Fitting an antibody to the sulfur carrier protein AF_0552

How does an antibody cover a greasy patch without stranding the charges beside it? That is the problem posed by this site on AF_0552, a putative sulfur carrier protein from Archaeoglobus. Its hydrophobic side chains sit among acids and arginines, and any charged group that gives up its water needs a partner in return.

The target sequence: MAIKVRLPASINQGDLEIDAEKLTVNQLIALLSQITGKDLEKILKRDGELSPFISIFVNGRNVRYAEGLETEVRSGDEVSIVPTVAGG

The starting antibody Fv: VH: EVQLVQSGAEVKKPGESLKISCKGSGYTFTVSPIGWVRQMPGKGLEWMGYIWVRRSKTRYSEKFKVQVTISADKSISTAYLQWSSLKASDTAMYYCARADLGDPNGGQYDVWGQGTLVTVSS VL: DIVMTQTPLSLSVTPGQPASISCRSSQSLVSELGITALHWYLQKPGQSPQLLIYETSNRFSGVPDRFSGSGSGTDFTLKISRVEAEDVGVYYCMQQSEIPETFGQGTKVEIK

Predicted complex (target, then binder):
Amino acid sequence: MAIKVRLPASINQGDLEIDAEKLTVNQLIALLSQITGKDLEKILKRDGELSPFISIFVNGRNVRYAEGLETEVRSGDEVSIVPTVAGG
Amino acid sequence: EVQLVQSGAEVKKPGESLKISCKGSGYTFTVSPIGWVRQMPGKGLEWMGYIWVRRSKTRYSEKFKVQVTISADKSISTAYLQWSSLKASDTAMYYCARADLGDPNGGQYDVWGQGTLVTVSS
Amino acid sequence: DIVMTQTPLSLSVTPGQPASISCRSSQSLVSELGITALHWYLQKPGQSPQLLIYETSNRFSGVPDRFSGSGSGTDFTLKISRVEAEDVGVYYCMQQSEIPETFGQGTKVEIK
């Protein structure tokens, strides 16, 4: 089973599957930077923290109500990384 | 209803210490940072810094870094701004504000305290 | 630090007429994801600041539709389509793209 990652189209077209048993969200961001060729530390973070205007969900739960960047992600989990602006 | 209630006005002399408070209610206090904003008499708004309790993180504007201390007591959902030695130039209105990180619409300061007027004079 | 420059600093408006306030940042506020952490606040006389517009163009809950925001990059505009007496106060733009977070100098809007 893989970790499924949904990214904004500007970072990667289509979803990614990560072959790993266990990662933190922070480790996942580093790995995704290597895979996409984009500096996701710069894009997703402000001052070493997740940007106030980015949400990350693990199996539908906002990581801000868990351990934030240290939230654990396991094989079979779904991770979504989205801008917080509703566009409404 | 989300509210930030600040401590009352203060009249102090130069050299005295002071700690003013900002109590949050109606939301999960630790998830969302509390920022502090100074407004000198007749002047605009100046961001001083914030505290983010869940992340044990405090950040300051360089201008205020050595002048004030920002802290919190999560057991009573209260943020603090304090001076060890007040100066006349600290006379200002001080606001706290919440940066809502629990709302999917982003972390702008959407709820503000009523302000605490601090007057420092001989 | 990102410097936010507002123009004009003062504006006197006939009731029912439009108003426009400009805010310029010293560097681009647009992220690679298209996020622009540029907000507008109103401080009415004797009151705390209140949020009007967040992320350039989104009206905050309860804000009348006569208020609109626009802009990109370094140049941003707040418009009031028809100024009413309750709109009197000082308007501030603010950026949250970088720390320290910074405000513009403010634009005082008065009714004449």

Heavy- and light-chain residues carry the prefixes H: and L:, target residues carry none, and numbering is sequential along each chain. All structures and outcomes here are computed predictions, unverified by experiment. Each mutant is built on and compared with the current lead, initially the starting design.

Q: H:Val31 has no steady target contact, while L:Leu33 rests against Pro8, Ile11, Ile43 and Ile54. Do H:Val31→Ala and L:Leu33→Phe together damage the interface?

A: Yes, predicted binding suffers, and no reliable pose emerges. Phenylalanine may be too bulky for that hydrophobic patch, but the effects of the two replacements cannot be separated.

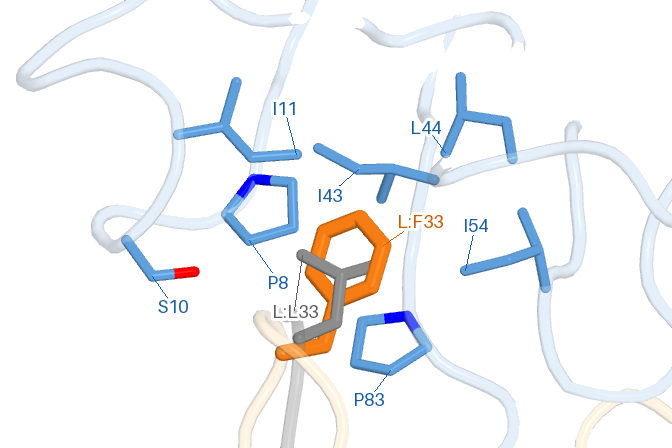
L:Leu33→Phe, with the old side chain gray, the new one orange, and target residues including Pro8, Ile11, Ile43 and Ile54 blue. The close-ups each come from a single predicted structure, whose polar contacts are dashed; the description keeps to bonds found in a majority of the models.

Q: H:Gly107 makes a backbone-to-backbone hydrogen bond with Pro52. Does H:Gly107→Ile do anything to binding?

A: Yes, it weakens predicted binding and leaves the pose uncertain. A branched side chain may prevent the close backbone approach that glycine allows.

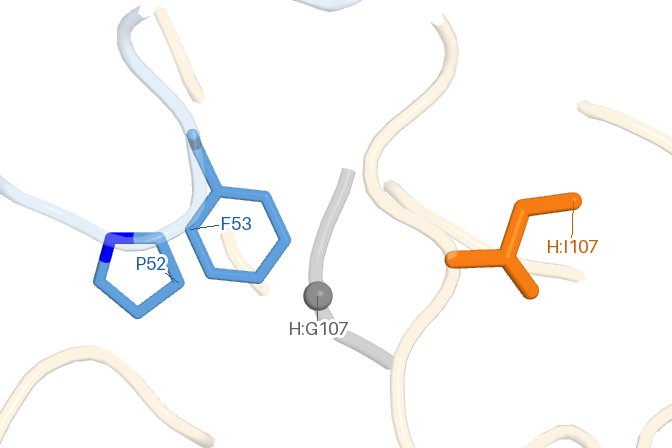
H:Gly107→Ile, laid onto the earlier design's pose beside Pro52 and Phe53.

Q: L:Gln96 lies against Phe53, and its backbone hydrogen-bonds to Arg46. Would the L:Gln96→Arg mutant bind more weakly than the current lead, or more strongly?

A: Much more weakly, the model predicts, without settling on a pose. Arginine probably fits poorly against Phe53, and it brings positive charge near Arg46.

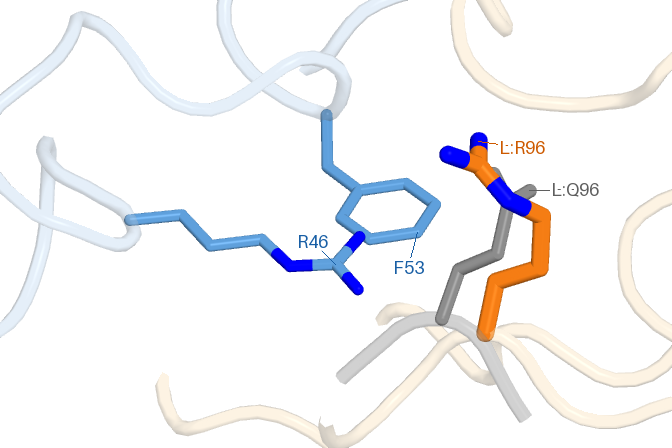
L:Gln96→Arg with Arg46 and Phe53.

Q: L:Glu32 leans on Ile43. Does L:Glu32→Lys favor binding or disfavor it?

A: It is predicted to disfavor it, and the antibody's placement becomes unclear. With the target's Lys42 nearby, an acid may suit this position better than a base.

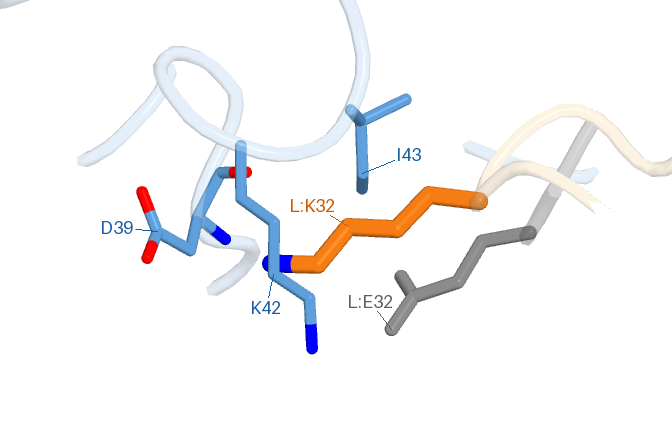
L:Glu32→Lys, overlaid on the earlier design's pose near Asp39, Lys42 and Ile43.

Q: H:Gly106 only grazes Pro52, Phe53 and Thr84. Does H:Gly106→Asp damage the interface?

A: Yes, predicted binding suffers badly, with no dependable structure to inspect. The loop may need glycine's flexibility, or there may be no room for a side chain.

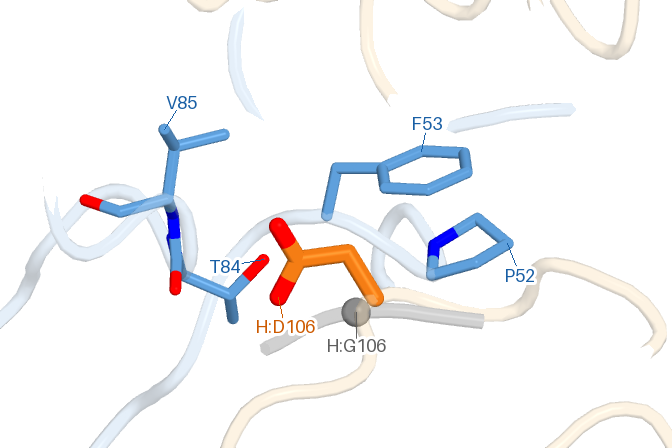
H:Gly106→Asp, superimposed on the earlier design's pose beside Pro52, Phe53, Thr84 and Val85.

Q: H:Arg54 hydrogen-bonds to the backbone of Arg64. Does H:Arg54→Pro affect binding at all?

A: Yes, computed binding weakens, and the pose is unresolved. Proline cannot donate that hydrogen bond, and its ring may also distort CDR-H2.

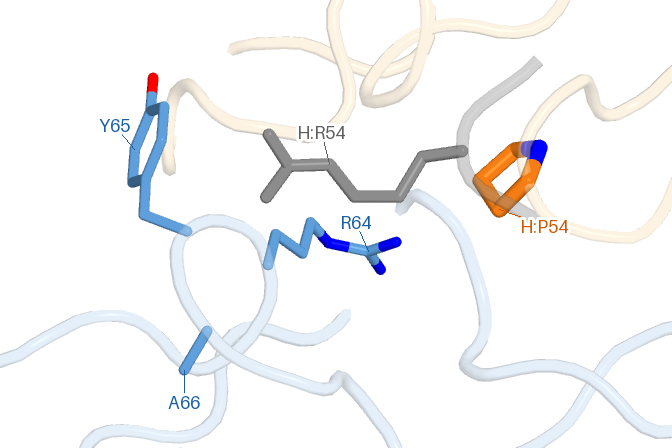
H:Arg54→Pro with Arg64, Tyr65 and Ala66.

Q: H:Arg55 lies against Glu49 and forms a salt bridge with it. Would H:Arg55→Ser make binding weaker or stronger?

A: Much stronger, by prediction, and this mutant becomes the current lead. Serine hydrogen-bonds to Glu49. Elsewhere, H:Val31 meets Arg64, H:Trp52 meets Pro52 and L:Glu55 hydrogen-bonds to Thr84. H:Lys57 loses its salt bridge to Asp47, L:Leu33 leaves Pro8 and L:Ile35 leaves Ile54. The shorter side chain may let the interface resettle while still giving Glu49 a partner.

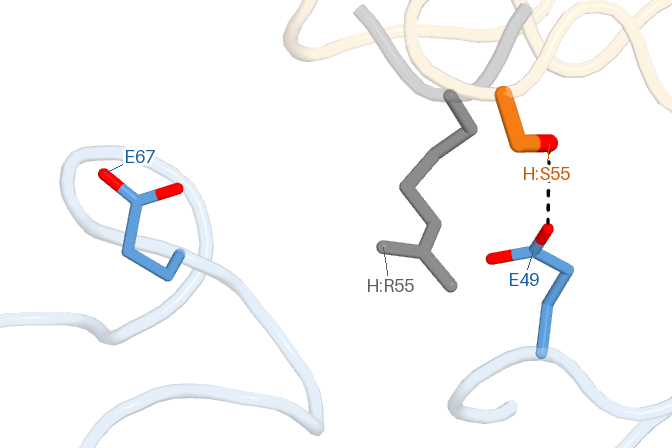
H:Arg55→Ser with Glu49 and Glu67.

Q: L:Ile35 nestles against Phe53 and Pro83. Does L:Ile35→Pro favor binding or disfavor it?

A: It strongly disfavors modelled binding, and no convincing complex appears. Proline probably covers less of this hydrophobic surface and may bend CDR-L1 out of shape.

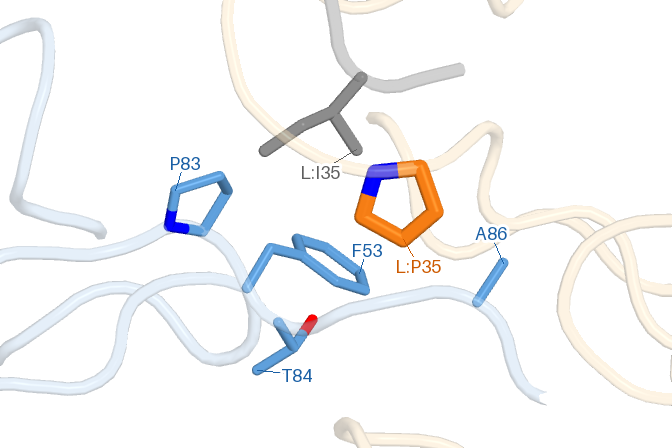
L:Ile35→Pro with Phe53, Pro83, Thr84 and Ala86.

Q: H:Arg59 sits against Asp47 in a salt bridge. Does H:Arg59→Lys harm the interface?

A: Yes, predicted binding suffers, although lysine keeps both the contact and the bridge. H:Arg54 gains a hydrogen bond to the Ala66 backbone, while H:Lys57 loses its bond to the Asp47 backbone. Arginine's broad, flat tip may matter beyond its charge, though the contacts do not settle this.

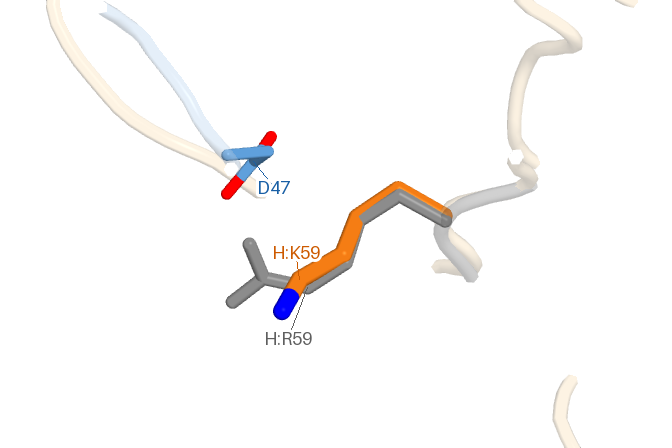
H:Arg59→Lys beside Asp47.

Q: H:Val31 now touches Arg64 and Tyr65, and L:Ala37 touches Phe53. Does combining H:Val31→Lys with L:Ala37→Pro change binding?

A: Yes, predicted binding weakens greatly. Lysine hydrogen-bonds to Tyr65, and proline still meets Phe53. CDR-H2 changes partners: H:Trp52 gains Arg46 and Asp47, H:Arg54 trades the Arg64 backbone for a salt bridge with Glu49, and H:Lys57 loses its Asp47 backbone bond and its packing against Glu49. Either replacement could be responsible.

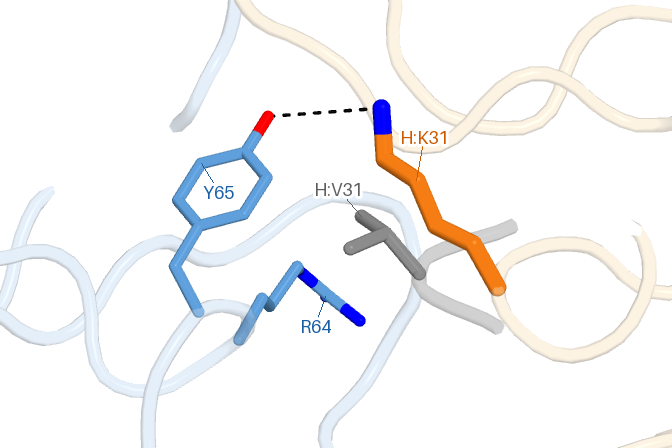
H:Val31→Lys with Arg64 and Tyr65.

Q: H:Trp52 covers Glu49 and Pro52, while H:Gly106 brushes Pro52, Phe53 and Thr84. Would a mutant with H:Trp52→Ile and H:Gly106→Thr bind more weakly or more strongly?

A: Far more weakly, according to the model, which cannot place it reliably. Losing the broad ring could hurt, but the earlier aspartate result suggests that losing the glycine might be enough.

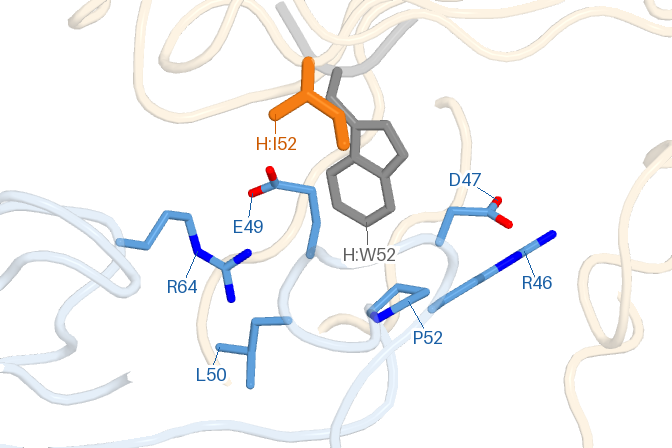
H:Trp52→Ile among target residues including Arg46, Asp47, Glu49 and Pro52.

Q: H:Ser56 makes no lasting target contact, and L:Glu32 rests on Ile43. Do H:Ser56→Gly and L:Glu32→Leu together favor binding or disfavor it?

A: They disfavor it in the model. Glycine also finds no steady partner, while leucine touches Lys42 and Ile43. As with lysine at this light-chain position, removing the acid may be the cost, although glycine could also loosen CDR-H2.

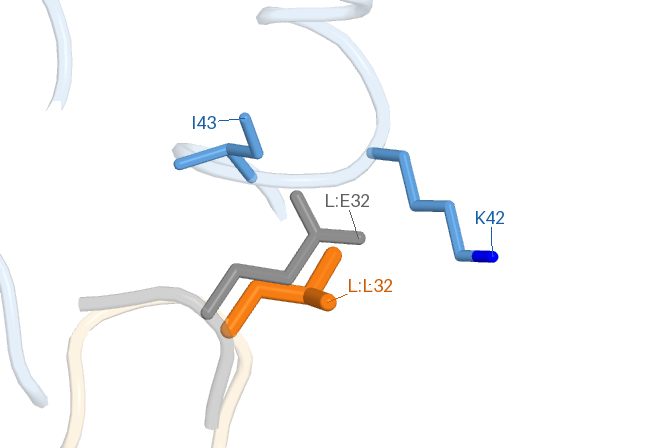
L:Glu32→Leu with Lys42 and Ile43.

Q: H:Lys57 hydrogen-bonds to the Asp47 backbone and lies against Glu49 in a salt bridge, while L:Ile99 touches Arg46. Do H:Lys57→Arg and L:Ile99→Thr damage the interface?

A: No, predicted binding benefits, and both replacements enter the current lead. Arginine keeps the salt bridge and lies along Gly48 and Glu49, threonine hydrogen-bonds to Asp47, and the L:Ser97 backbone gains a hydrogen bond to Arg46. Both new side chains plausibly suit this charged loop, but neither can be credited alone.

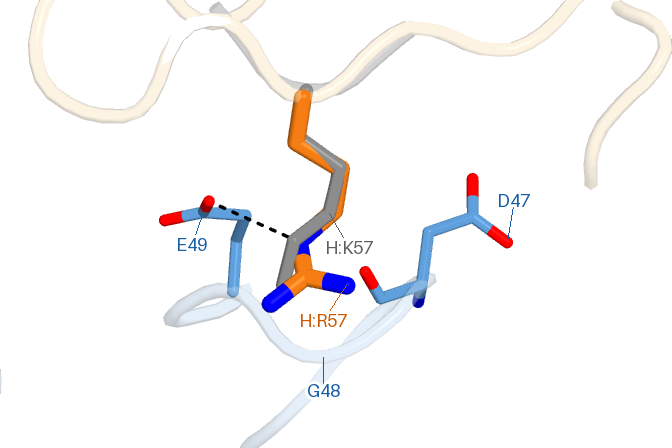
H:Lys57→Arg with Asp47, Gly48 and Glu49.

Q: L:Gln96 still touches Phe53 and holds Arg46 through its backbone. Does L:Gln96→Asp do anything to binding?

A: Yes, computed binding falls sharply, and the pose is in doubt. An acid near Arg46 might seem attractive, but both charges have now fared badly here. Glutamine's neutrality and length probably suit the space beside Phe53.

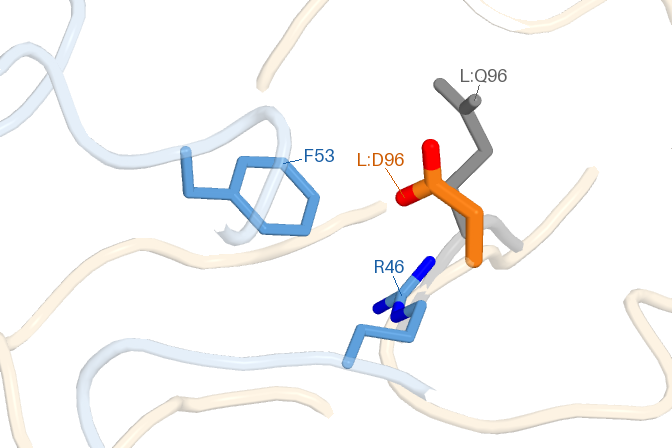
L:Gln96→Asp with Arg46 and Phe53.

Q: H:Val31 sits against Arg64 and Tyr65. Would H:Val31→Lys, on its own, make binding weaker or stronger?

A: Weaker, the model predicts. Lysine only skims Arg64, and H:Thr28 loses its packing against Tyr65, although L:Leu33 picks up Pro83. The likely cost is lost nonpolar contact, perhaps compounded by repulsion from Arg64.

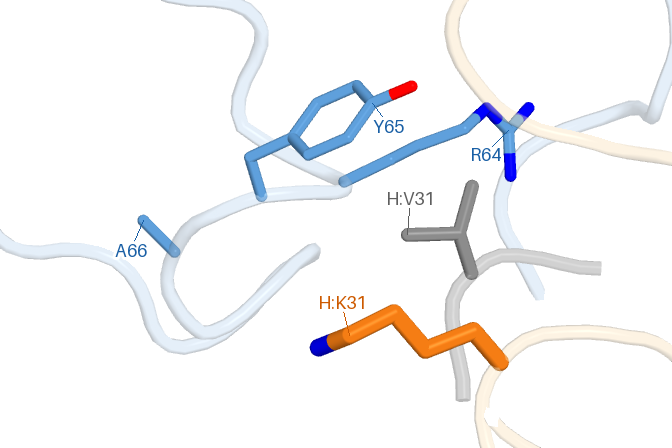
H:Val31→Lys with Arg64, Tyr65 and Ala66.

Q: H:Pro33 has no consistent contact with the target. Does H:Pro33→Leu favor binding or disfavor it?

A: It strongly favors predicted binding and joins the current lead. Leucine reaches Pro52. H:Trp52 adds contact with Arg46 and a hydrogen bond to Asp47, and H:Arg57 settles against Asp47, while L:Thr99 loses its bond to that residue. Leucine probably fills a gap beside the nonpolar ring of Pro52, and removing the antibody's proline may also relax its backbone.

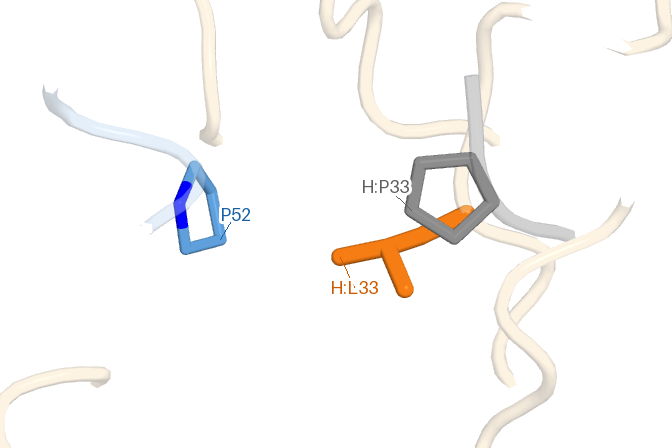
H:Pro33→Leu beside Pro52.

Q: H:Val31 remains against Arg64 and Tyr65. Does H:Val31→Gly harm the interface?

A: Yes, binding is expected to suffer. Glycine keeps no steady hold on the target, which supports the idea that this position contributes through nonpolar packing.

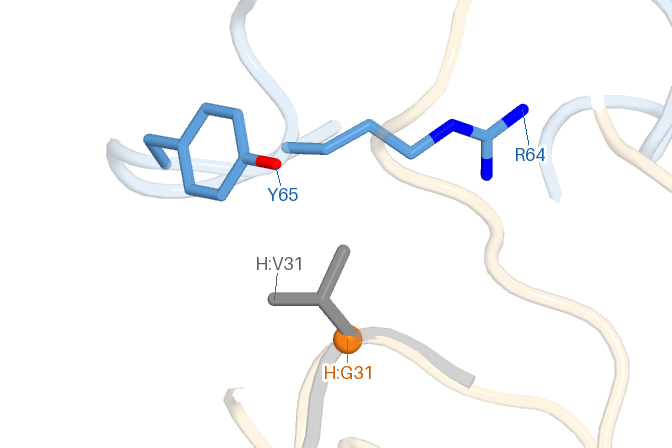
H:Val31→Gly with Arg64 and Tyr65.

Q: H:Thr28 just grazes Tyr65, while H:Val31 contacts Arg64 and Tyr65. Do H:Thr28→Arg and H:Val31→Leu change binding at all?

A: Not really: predicted binding is about equal, so the current lead stays. Arginine also only grazes Tyr65, leucine keeps valine's contacts, and the backbone hydrogen bond of H:Gly102 moves from Asn62 to Tyr65. Another aliphatic residue seems acceptable in place of H:Val31, unless the two replacements offset each other.

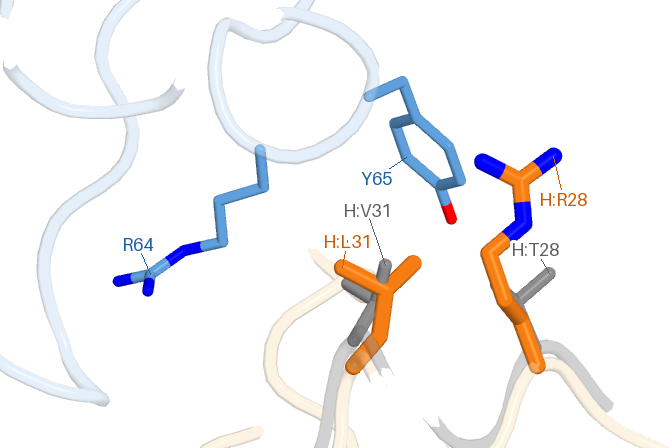
H:Val31→Leu and H:Thr28→Arg with Arg64 and Tyr65.

The best design of the series carries H:Pro33→Leu, H:Arg55→Ser, H:Lys57→Arg and L:Ile99→Thr. It is predicted to bind far better than the start, and its interface is modelled with confidence.

Its sequence: VH: EVQLVQSGAEVKKPGESLKISCKGSGYTFTVSLIGWVRQMPGKGLEWMGYIWVRSSRTRYSEKFKVQVTISADKSISTAYLQWSSLKASDTAMYYCARADLGDPNGGQYDVWGQGTLVTVSS VL: DIVMTQTPLSLSVTPGQPASISCRSSQSLVSELGITALHWYLQKPGQSPQLLIYETSNRFSGVPDRFSGSGSGTDFTLKISRVEAEDVGVYYCMQQSETPETFGQGTKVEIK

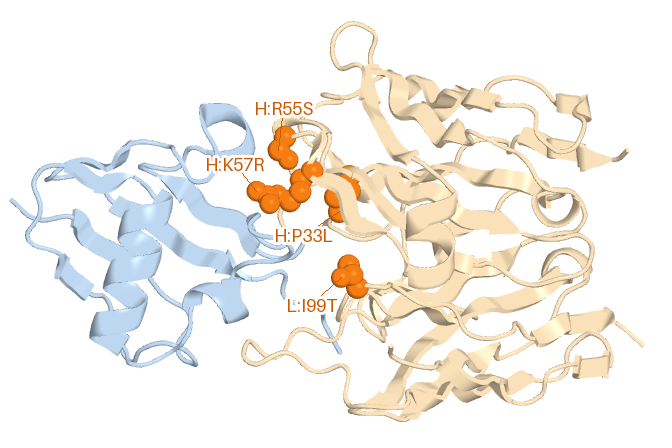
The whole final complex, with the target pale blue, the antibody pale orange and the side chains that differ from the start as orange spheres.

On the hydrophobic part of this target, the predictions favor well-fitted nonpolar side chains. H:Leu33, H:Trp52 and H:Leu101 surround Pro52. L:Ile35 and L:Ala37 meet Phe53 alongside the neutral L:Gln96, while L:Leu33 covers Pro8, Ile11, Ile43 and Pro83. Against Arg64 and Tyr65, H:Val31 does better than lysine or glycine, and leucine appears tolerable.

For the charged loop, they favor polar partners of suitable reach: H:Arg59 for Asp47, and H:Arg57 with the small H:Ser55 for Glu49. L:Glu101 pairs with Arg46, though no mutant tests it. Elsewhere they favor keeping a hydrogen-bond donor at H:Arg54 and an acid at L:Glu32.

They argue against a charge in place of L:Gln96, larger residues in place of H:Gly106 or H:Gly107, and proline at contact positions such as H:Arg54 and L:Ile35. They also caution against choosing by charge alone: in these models, a serine that hydrogen-bonds to Glu49 does far better than an arginine that forms a salt bridge from the same position.